Researcher: The target is a HIT domain-containing protein from Gammaproteobacteria: MSTFQLAPELVRDCIELTDWPLCKLLLLNDSQYPWFILVPRVSGMREIIDLSAEQQQLFWQESAQLSHLIKAVFNPHKLNVAALGNMVPQLHVHHIARFEHDAAWPKPVWGLLPPIPYSDQQIAEIKQALDI

The starting antibody Fv, numbered sequentially along each chain, is: VH: QVQLVQSGAEVKKPGASVKVSCKASGYTFTDHNMHWVRQAPGQGLEWVGWIILYRGRAFYAQKFRGRVTMTRDTSISTAYMELSRLRSDDTAVYYCARMIILGQGRRGGDAPWGRGTLVTVSS VL: QAVLTQPPSVSGAPGQRVTISCTGSSSNIEAEGIVHWYQQLPGTAPKLLIYEKNPWSSGVPDRFSGSKSGTSASLAITGLQAEDEADYYCQSYDVSLREVVFGGGTQLTVL

Predicted structure:
């Protein structure tokens, strides 16, 4: 029997926002970027193609939903959508609102600055604005 | 280019309902939320509520809960606000608007408001 | 009635600096770090003037600026001009109410 568990690094570095039908929705705890992560709640998945065809379709529906919510709330210049995983091999897909004035622009956000954690009030505002 | 075009002025009697429309153009309708704000003559701005256009789910200021409904028709890029059981103190200009409520937003982007719809409630 | 408190009116002579205050609470201005300012010219819809601290677009002069501290925010207008005569509203988000909140508005008169 396979039991899904969120990788320890994601538990440490992220705020768990909600569970959608397939994915757990996380917020990376760095208030410098609106940085969301979808983790399909399927044990042993490392790559998007490891998911069944039906799960891949559901994943992209949830990714589209998240992307629409991020655009409506944050009005970003661009979304960065990526699955890296070199350090944390559990399948997790980043959705990052990027702005021409953000702290890392135009570089990827990984590894540039120490994180600045969200306050509880900021988390509440984000959850309310995204309707989650 | 980006525009919010609202329906025309309405005159209503107390107890009636009014439905104001707001047609968006020049951008992808469901990429943004829609807010409704009213302004009574000689008064300040009062937030009525907002709708998440992608989901069709609305949130209302407590003052209006039970009397307001916000909907949209994505096929014609149009948002609606309906206010029921009208009273004379509902006389106001009703605006639809794209508003920014969290930080970061695109500087120099669009934050359009409709020109407003005057709703007059008189016996 | 307004969740955010603004003075009802402010005046200044051309060339002077004026400020418009906006006082809220720990559930809005202090909680959310973001305060926006709108300008409303007579007979028109409000227009986003200040996004956080800075002019929203290049069409808004740099002599407009915003600041905040604790539960209060302020709009500053330097080099006051006749065309600045308008109503000004602050806007925030209140986490406890789960509502967008406005100040009551400030009428700026240029003498």
């Amino acid at each position: 029997m396979s039991t899904f568990q969120l990788a320890p690094e994601l538990v440490r570095d992220c705020i768990e926002l909600t569970d959608w039908p397939l994915c757990k929705l996380l917020l990376l705890n760095d208030s410098q970027y609106p940085w969301f992560i979808l983790v399909p709640r399927v044990s042993g998945m490392r790559e998007i193609i490891d998911l069944s065809a039906e799960q891949q379709q559901l994943f992209w529906q949830e990714s589209a939903q998240l992307s629409h919510l991020i655009k409506a709330v944050f009005n970003p210049h661009k979304l960065n959508v990526a699955a890296l995983g070199n350090m944390v091999p559990q399948l997790h897909v980043h959705h990052i609102a990027r702005f021409e004035h953000d702290a890392a622009w135009p570089k990827p956000v990984w590894g540039l600055l120490p994180p600045i954690p969200y306050s509880d009030q900021q988390i509440a505002e984000i959850k309310q604005a995204l309707d989650i | 280019q980006v525009q919010l075009v609202q329906s025309g002025a309405e005159v209503k009697k107390p107890g009636a309902s009014v439905k104001v429309s707001c047609k968006a153009s020049g951008y992808t309708f469901t990429d943004h939320n829609m807010h409704w704000v009213r302004q009574a003559p000689g008064q300040g701005l009062e937030w009525v509520g907002w709708i998440i256009l992608y989901r069709g789910r609305a949130f209302y200021a407590q003052k209006f809960r039970g009397r307001v409904t916000m909907t949209r028709d994505t096929s014609i890029s149009t948002a609606y606000m309906e206010l029921s059981r009208l009273r004379s103190d509902d006389t106001a200009v009703y605006y639809c608007a794209r508003m920014i409520i969290l930080g970061q937003g695109r500087r120099g982007g669009d934050a359009p408001w409709g020109r407003g719809t005057l709703v007059t409630v008189s016996s | 009635q307004a969740v955010l408190t603004q003075p009802p009116s402010v005046s200044g002579a051309p060339g002077q600096r004026v400020t418009i205050s906006c006082t809220g609470s720990s559930s809005n201005i202090e909680a959310e770090g973001i305060v926006h300012w709108y300008q409303q010219l007579p007979g028109t819809a409000p227009k986003l003037l200040i996004y956080e601290k800075n002019p929203w677009s290049s069409g808004v002069p740099d002599r407009f600026s915003g600041s905040k501290s604790g539960t209060s925010a302020s709009l500053a207008i330097t080099g006051l001009q006749a065309e600045d005569e308008a109503d000004y509203y602050c806007q925030s988000y209140d986490v406890s109410l789960r509502e967008v909140v406005f100040g009551g508005g400030t009428q700026l008169t240029v003498l």

Modeller: All structures and outcomes here come from computation, not from experiment.

Researcher: The first candidate has asparagine in place of both heavy-chain Arg57 and light-chain Glu32, and histidine in place of light-chain Arg98. What happens?

Modeller: Arg57 forms a salt bridge with target Asp131, Glu32 hydrogen-bonds through its backbone to target Glu125 despite their like charges, and Arg98 rests against target Gln128. The combination is expected to hurt greatly, leaving no reliable binding pose. Losing the salt bridge may contribute, but the effects cannot be separated.

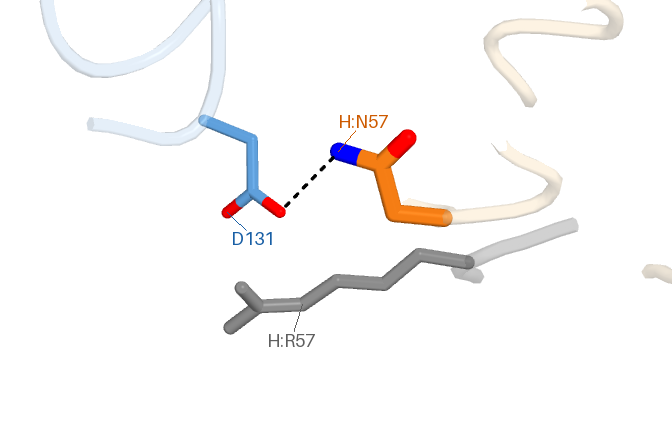
Asparagine in place of heavy-chain Arg57 near target Asp131, with the old side chain gray, the new orange and the target blue. Here and below, any dashes link polar atoms that lie close in one sampled model; the text goes by what most predictions agree on, which may be fewer bonds.

Researcher: What about tyrosine in place of heavy-chain Phe59, which lies against target Asp131?

Modeller: That is expected to hurt badly, and the pose becomes uncertain. Perhaps the added hydroxyl has no room there.

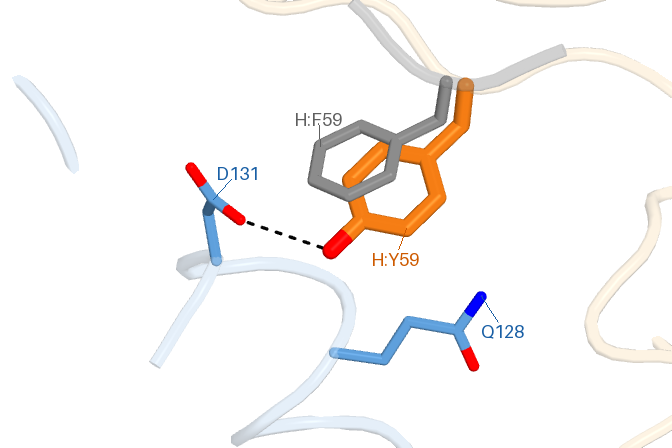
Tyrosine in place of heavy-chain Phe59, with target Gln128 and Asp131.

Researcher: And proline in place of light-chain Ile29, in CDR-L1?

Modeller: Ile29 has no lasting target contact. The substitution is expected to help, and joins the baseline. Pro29 only grazes target Gln121, while light-chain Ala31 loses that contact. Backbone hydrogen bonds also disappear, from light-chain Glu32 to target Glu125 and from heavy-chain Arg106 to target Asn75. The contacts don't explain the gain, though proline may stiffen the loop usefully.

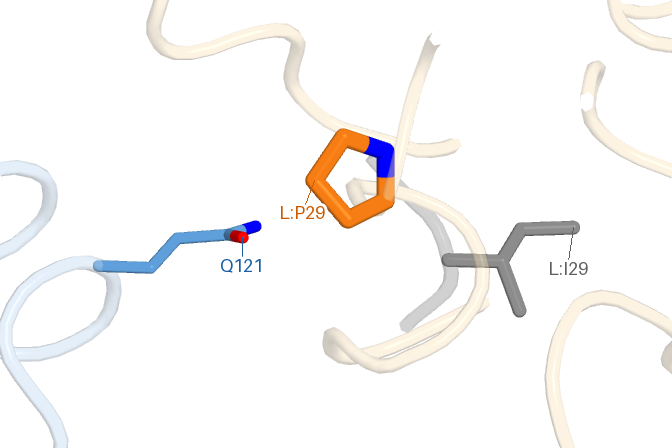
Proline in place of light-chain Ile29 near target Gln121, with the old binder overlaid on the new pose.

Researcher: Suppose we have tyrosine in place of heavy-chain Arg57, leucine in place of light-chain Val95 and lysine in place of light-chain Arg98?

Modeller: The arginines meet target Asp131 and Gln128 respectively, while Val95 touches target Glu125 and makes a backbone hydrogen bond to Gln128. Together these are expected to hurt severely. No dependable pose remains to show which matters most.

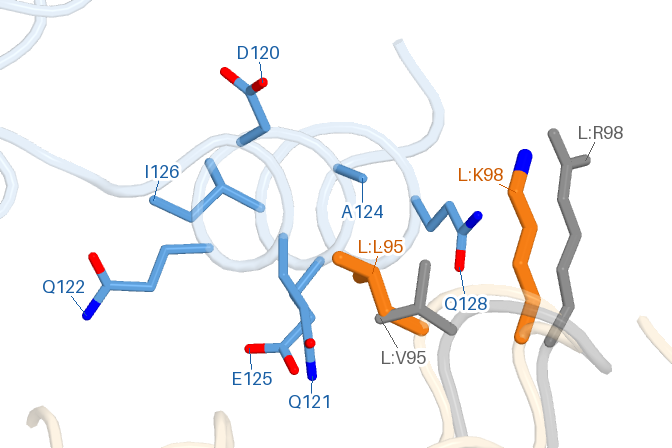
Leucine and lysine in place of light-chain Val95 and Arg98, overlaid on the earlier pose near target Glu125 and Gln128.

Researcher: How does asparagine in place of heavy-chain His32 fare?

Modeller: This CDR-H1 histidine brushes target Ala72 and Asn75. Replacing it is expected to hurt greatly, with no settled pose. Such light contacts don't account for that; the ring may support the loop's shape.

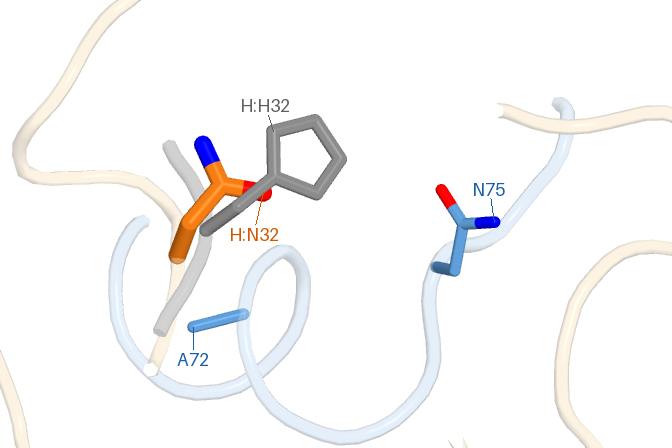
Asparagine in place of heavy-chain His32, with target Ala72 and Asn75.

Researcher: Next door, what about serine in place of heavy-chain Asp31, which pairs with target Lys71?

Modeller: It is expected to hurt a great deal, and the antibody cannot be placed reliably. A neutral serine cannot keep the salt bridge, which is the likely cause.

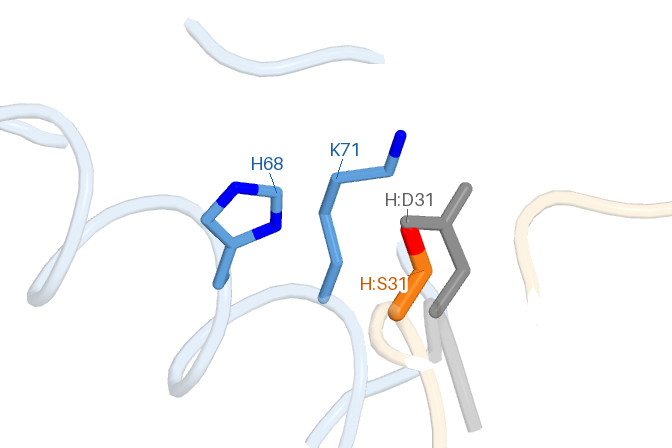
Serine in place of heavy-chain Asp31, with target His68 and Lys71.

Researcher: What does lysine in place of light-chain Arg98 do alone?

Modeller: Arg98, in CDR-L3, lies against target Gln128. Lysine is expected to hurt sharply, leaving the pose unresolved. Since the charge is preserved, arginine's reach or flat guanidinium group probably matters.

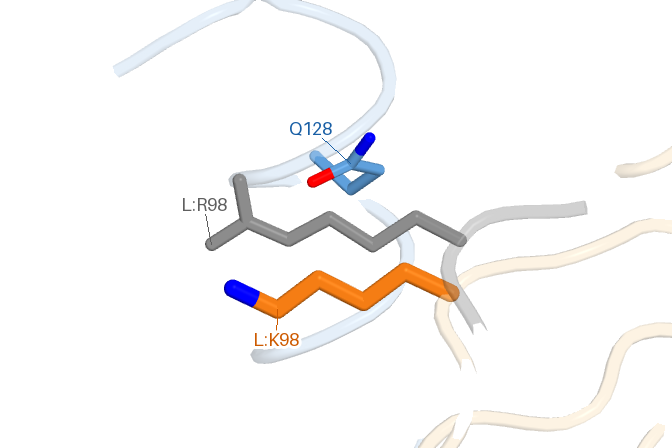
Lysine in place of light-chain Arg98, beside target Gln128.

Researcher: And leucine in place of light-chain Val95 alone, where valine meets target Glu125 and Gln128?

Modeller: This too is expected to hurt badly, with no trustworthy pose. The longer leucine may crowd the target helix and disturb the backbone hydrogen bond.

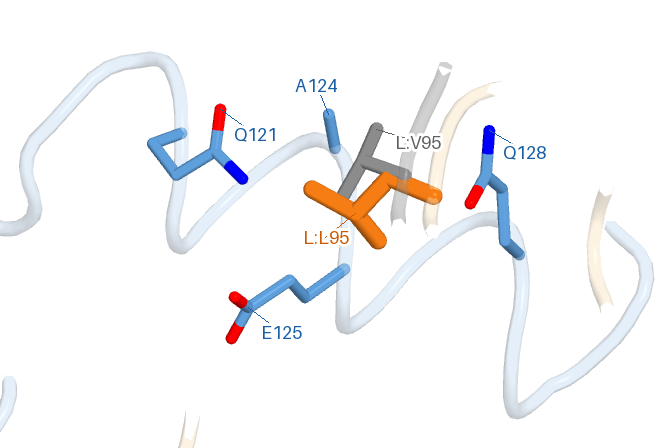
Leucine in place of light-chain Val95, with target Ala124, Glu125 and Gln128.

Researcher: Consider tyrosine in place of heavy-chain Arg55, lysine in place of heavy-chain Arg107 and phenylalanine in place of light-chain Tyr93.

Modeller: Arg55 touches target Leu69 and holds target Asp131 by a salt bridge and a hydrogen bond to its backbone. Arg107 skims target His101, and Tyr93 contacts target Glu125 and hydrogen-bonds to Gln128. The set is expected to hurt severely and yields no convincing pose. Losing Arg55's charge or Tyr93's hydroxyl could be responsible.

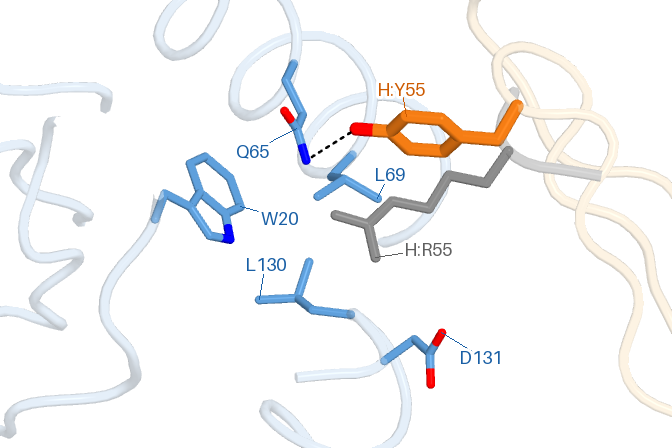
Tyrosine in place of heavy-chain Arg55, with target Gln65, Leu69 and Asp131.

Researcher: In CDR-H3, what about asparagine in place of heavy-chain Leu102?

Modeller: Leu102 sits against target Val73, Phe74 and Glu125. Asparagine is expected to help and enters the baseline. It only grazes Val73 and Phe74, but heavy-chain Gln104 gains packing and a hydrogen bond with target Tyr118, and heavy-chain Arg107 gains a backbone hydrogen bond to target His101. The benefit may come from the loop resettling.

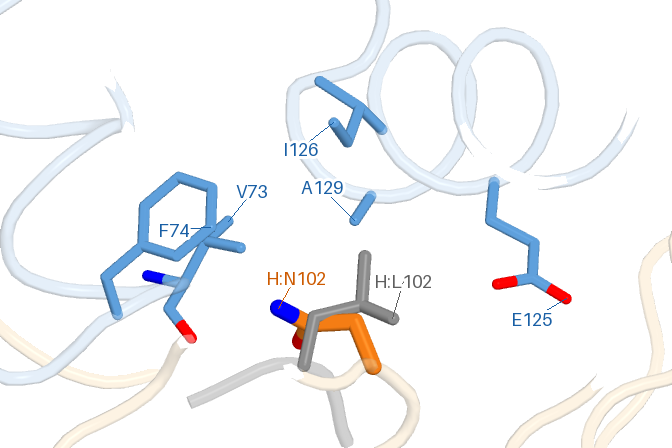
Asparagine in place of heavy-chain Leu102, with target Val73, Phe74 and Glu125.

Researcher: And serine in place of light-chain Ile34, which lightly touches target Glu125?

Modeller: Little difference is expected, so the baseline stands. Ser34 hydrogen-bonds to Glu125 through both backbone and side chain, and heavy-chain Asn102 settles against target Phe74. The new bonds may merely repay the cost of displacing water.

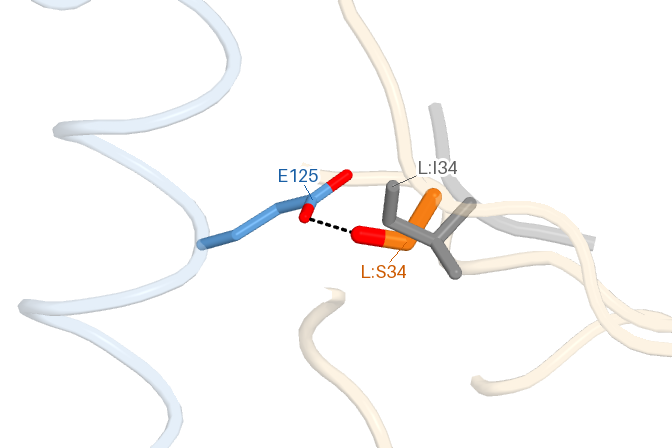
Serine in place of light-chain Ile34, beside target Glu125.

Researcher: What if that serine comes with leucine in place of heavy-chain Thr30 and isoleucine in place of heavy-chain Asn102?

Modeller: Thr30 has no consistent contact, Asn102 skims target Val73 and Phe74, and Ile34 skims target Glu125. This candidate is expected to help, and all three substitutions join the baseline. Ile102 presses against those three target residues, Leu30 brushes target His68, and Ser34 only grazes Glu125. Heavy-chain His32 loses its packing with target Asn75. Renewed hydrophobic contact at position 102 is a plausible reason, but no single substitution can take the credit.

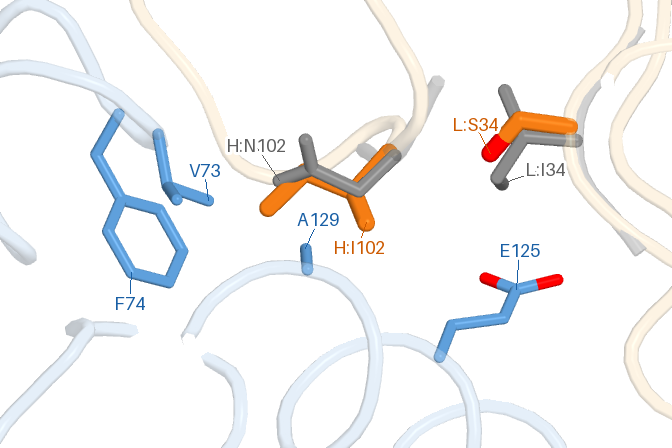
Isoleucine in place of heavy-chain Asn102 and serine in place of light-chain Ile34, with target Val73, Phe74 and Glu125.

Researcher: How about threonine in place of light-chain Val95?

Modeller: Valine now touches target Ala124 and Glu125, with its backbone bonded to target Gln128. Threonine is expected to be about neutral and is not carried forward. It keeps those contacts and adds packing against Gln128, suggesting that a small, beta-branched shape is what counts.

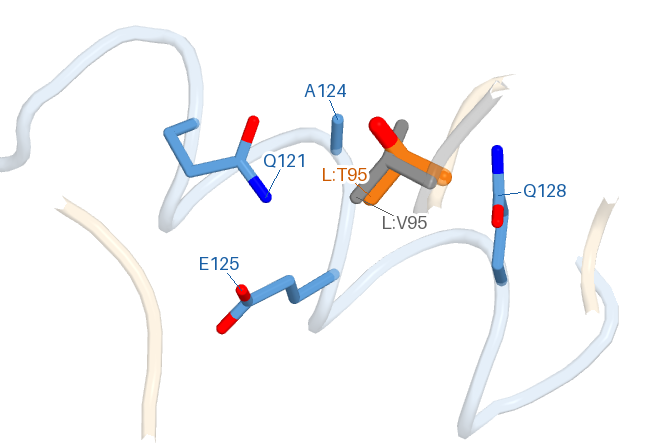
Threonine in place of light-chain Val95, with target Ala124, Glu125 and Gln128.

Researcher: Take tyrosine in place of heavy-chain Arg55, aspartate in place of heavy-chain Arg107 and arginine in place of light-chain Ser34.

Modeller: Arg55 engages target Gln65, Leu69 and Asp131, Arg107 packs and bonds with target His101, and Ser34 grazes target Glu125. These substitutions are expected to hurt greatly. Tyr55 keeps Gln65 and Leu69 but loses Asp131, Asp107 hardly reaches His101, and Arg34 only brushes target Gln122 and Glu125. Heavy-chain Arg106 also lets go of target Phe74 and His77. The lost polar contacts probably outweigh extra packing by heavy-chain Ile102 and Gln104.

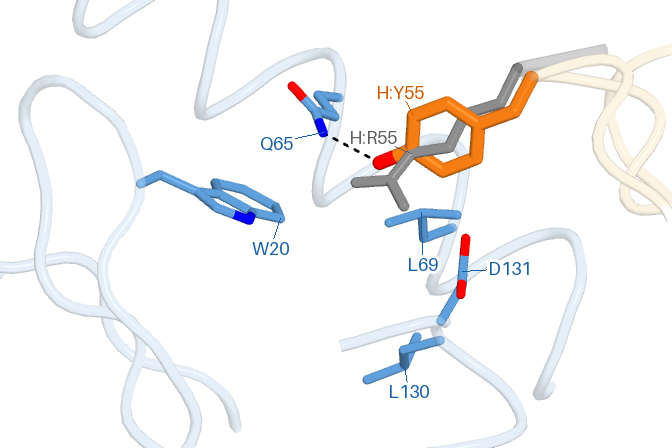
Tyrosine in place of heavy-chain Arg55, with target Gln65, Leu69 and Asp131.

Researcher: On the heavy chain, what about proline in place of Leu53, asparagine in place of Arg55 and glycine in place of Ile102?

Modeller: Leu53 makes no regular contact, Arg55 holds target Gln65, Leu69 and Asp131, and Ile102 covers target Val73, Phe74 and Glu125. The trio is expected to hurt badly, with no reliable pose. A lost salt bridge, lost packing or altered loop shapes could each contribute.

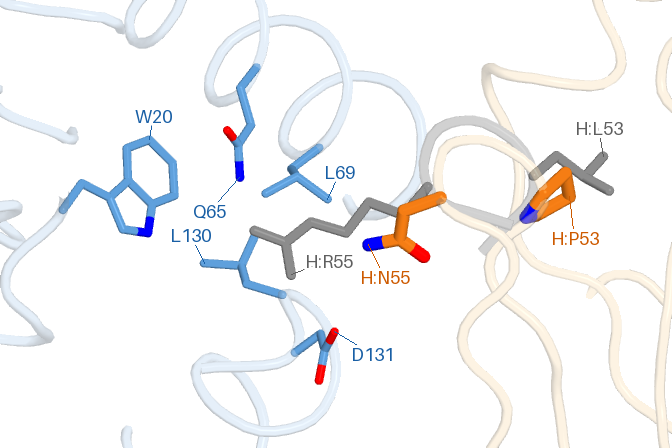
Asparagine and proline in place of heavy-chain Arg55 and Leu53, with target Gln65, Leu69 and Asp131.

Researcher: And valine in place of heavy-chain Ile102, on that same patch?

Modeller: Essentially no change is expected, so isoleucine stays. Valine keeps target Val73 and Phe74 and trades Glu125 for Ile126. New contacts from heavy-chain Ile101, Gln104 and Gly105 may offset its smaller size.

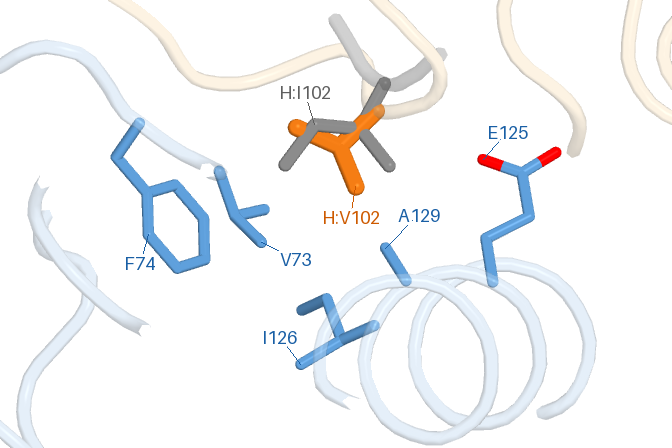
Valine in place of heavy-chain Ile102, with target Val73, Phe74 and Ile126.

Researcher: Which candidate is best overall?

Modeller: The one with heavy-chain Leu30 and Ile102 and light-chain Pro29 and Ser34, predicted to be far better than the start: VH: QVQLVQSGAEVKKPGASVKVSCKASGYTFLDHNMHWVRQAPGQGLEWVGWIILYRGRAFYAQKFRGRVTMTRDTSISTAYMELSRLRSDDTAVYYCARMIIIGQGRRGGDAPWGRGTLVTVSS VL: QAVLTQPPSVSGAPGQRVTISCTGSSSNPEAEGSVHWYQQLPGTAPKLLIYEKNPWSSGVPDRFSGSKSGTSASLAITGLQAEDEADYYCQSYDVSLREVVFGGGTQLTVL

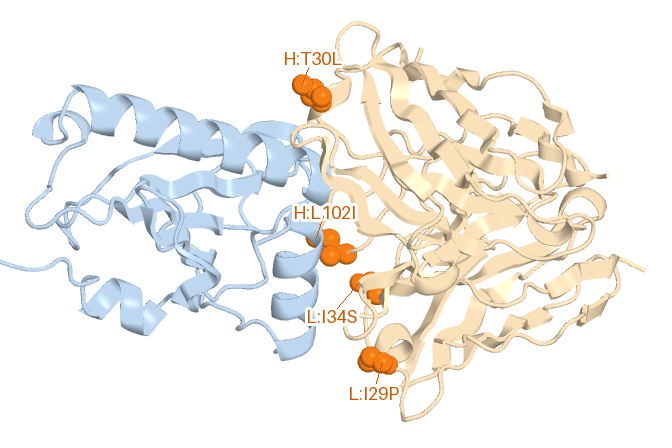
The final complex, with the target pale blue, the binder pale orange and the substituted side chains as orange spheres.

Researcher: What does this target want from a binder?

Modeller: The predictions favor complementary charges: heavy-chain Asp31 facing target Lys71, and heavy-chain Arg55 and Arg57 around target Asp131, although those arginines are only ever replaced in combinations. Along target Ala124 to Gln128, they favor light-chain Tyr93, a small branched residue at 95 and arginine at 98. Heavy-chain position 102, by target Val73 and Phe74, is more tolerant: isoleucine and valine are comparable, and asparagine outranks leucine. Nearby, heavy-chain Arg106 and Arg107 hydrogen-bond to target His77 and His101. Proline is favored at light-chain 29.

They disfavor removing the salt bridges, and also several mild-looking substitutions: asparagine at heavy-chain 32, tyrosine at heavy-chain 59, leucine at light-chain 95 and lysine at light-chain 98.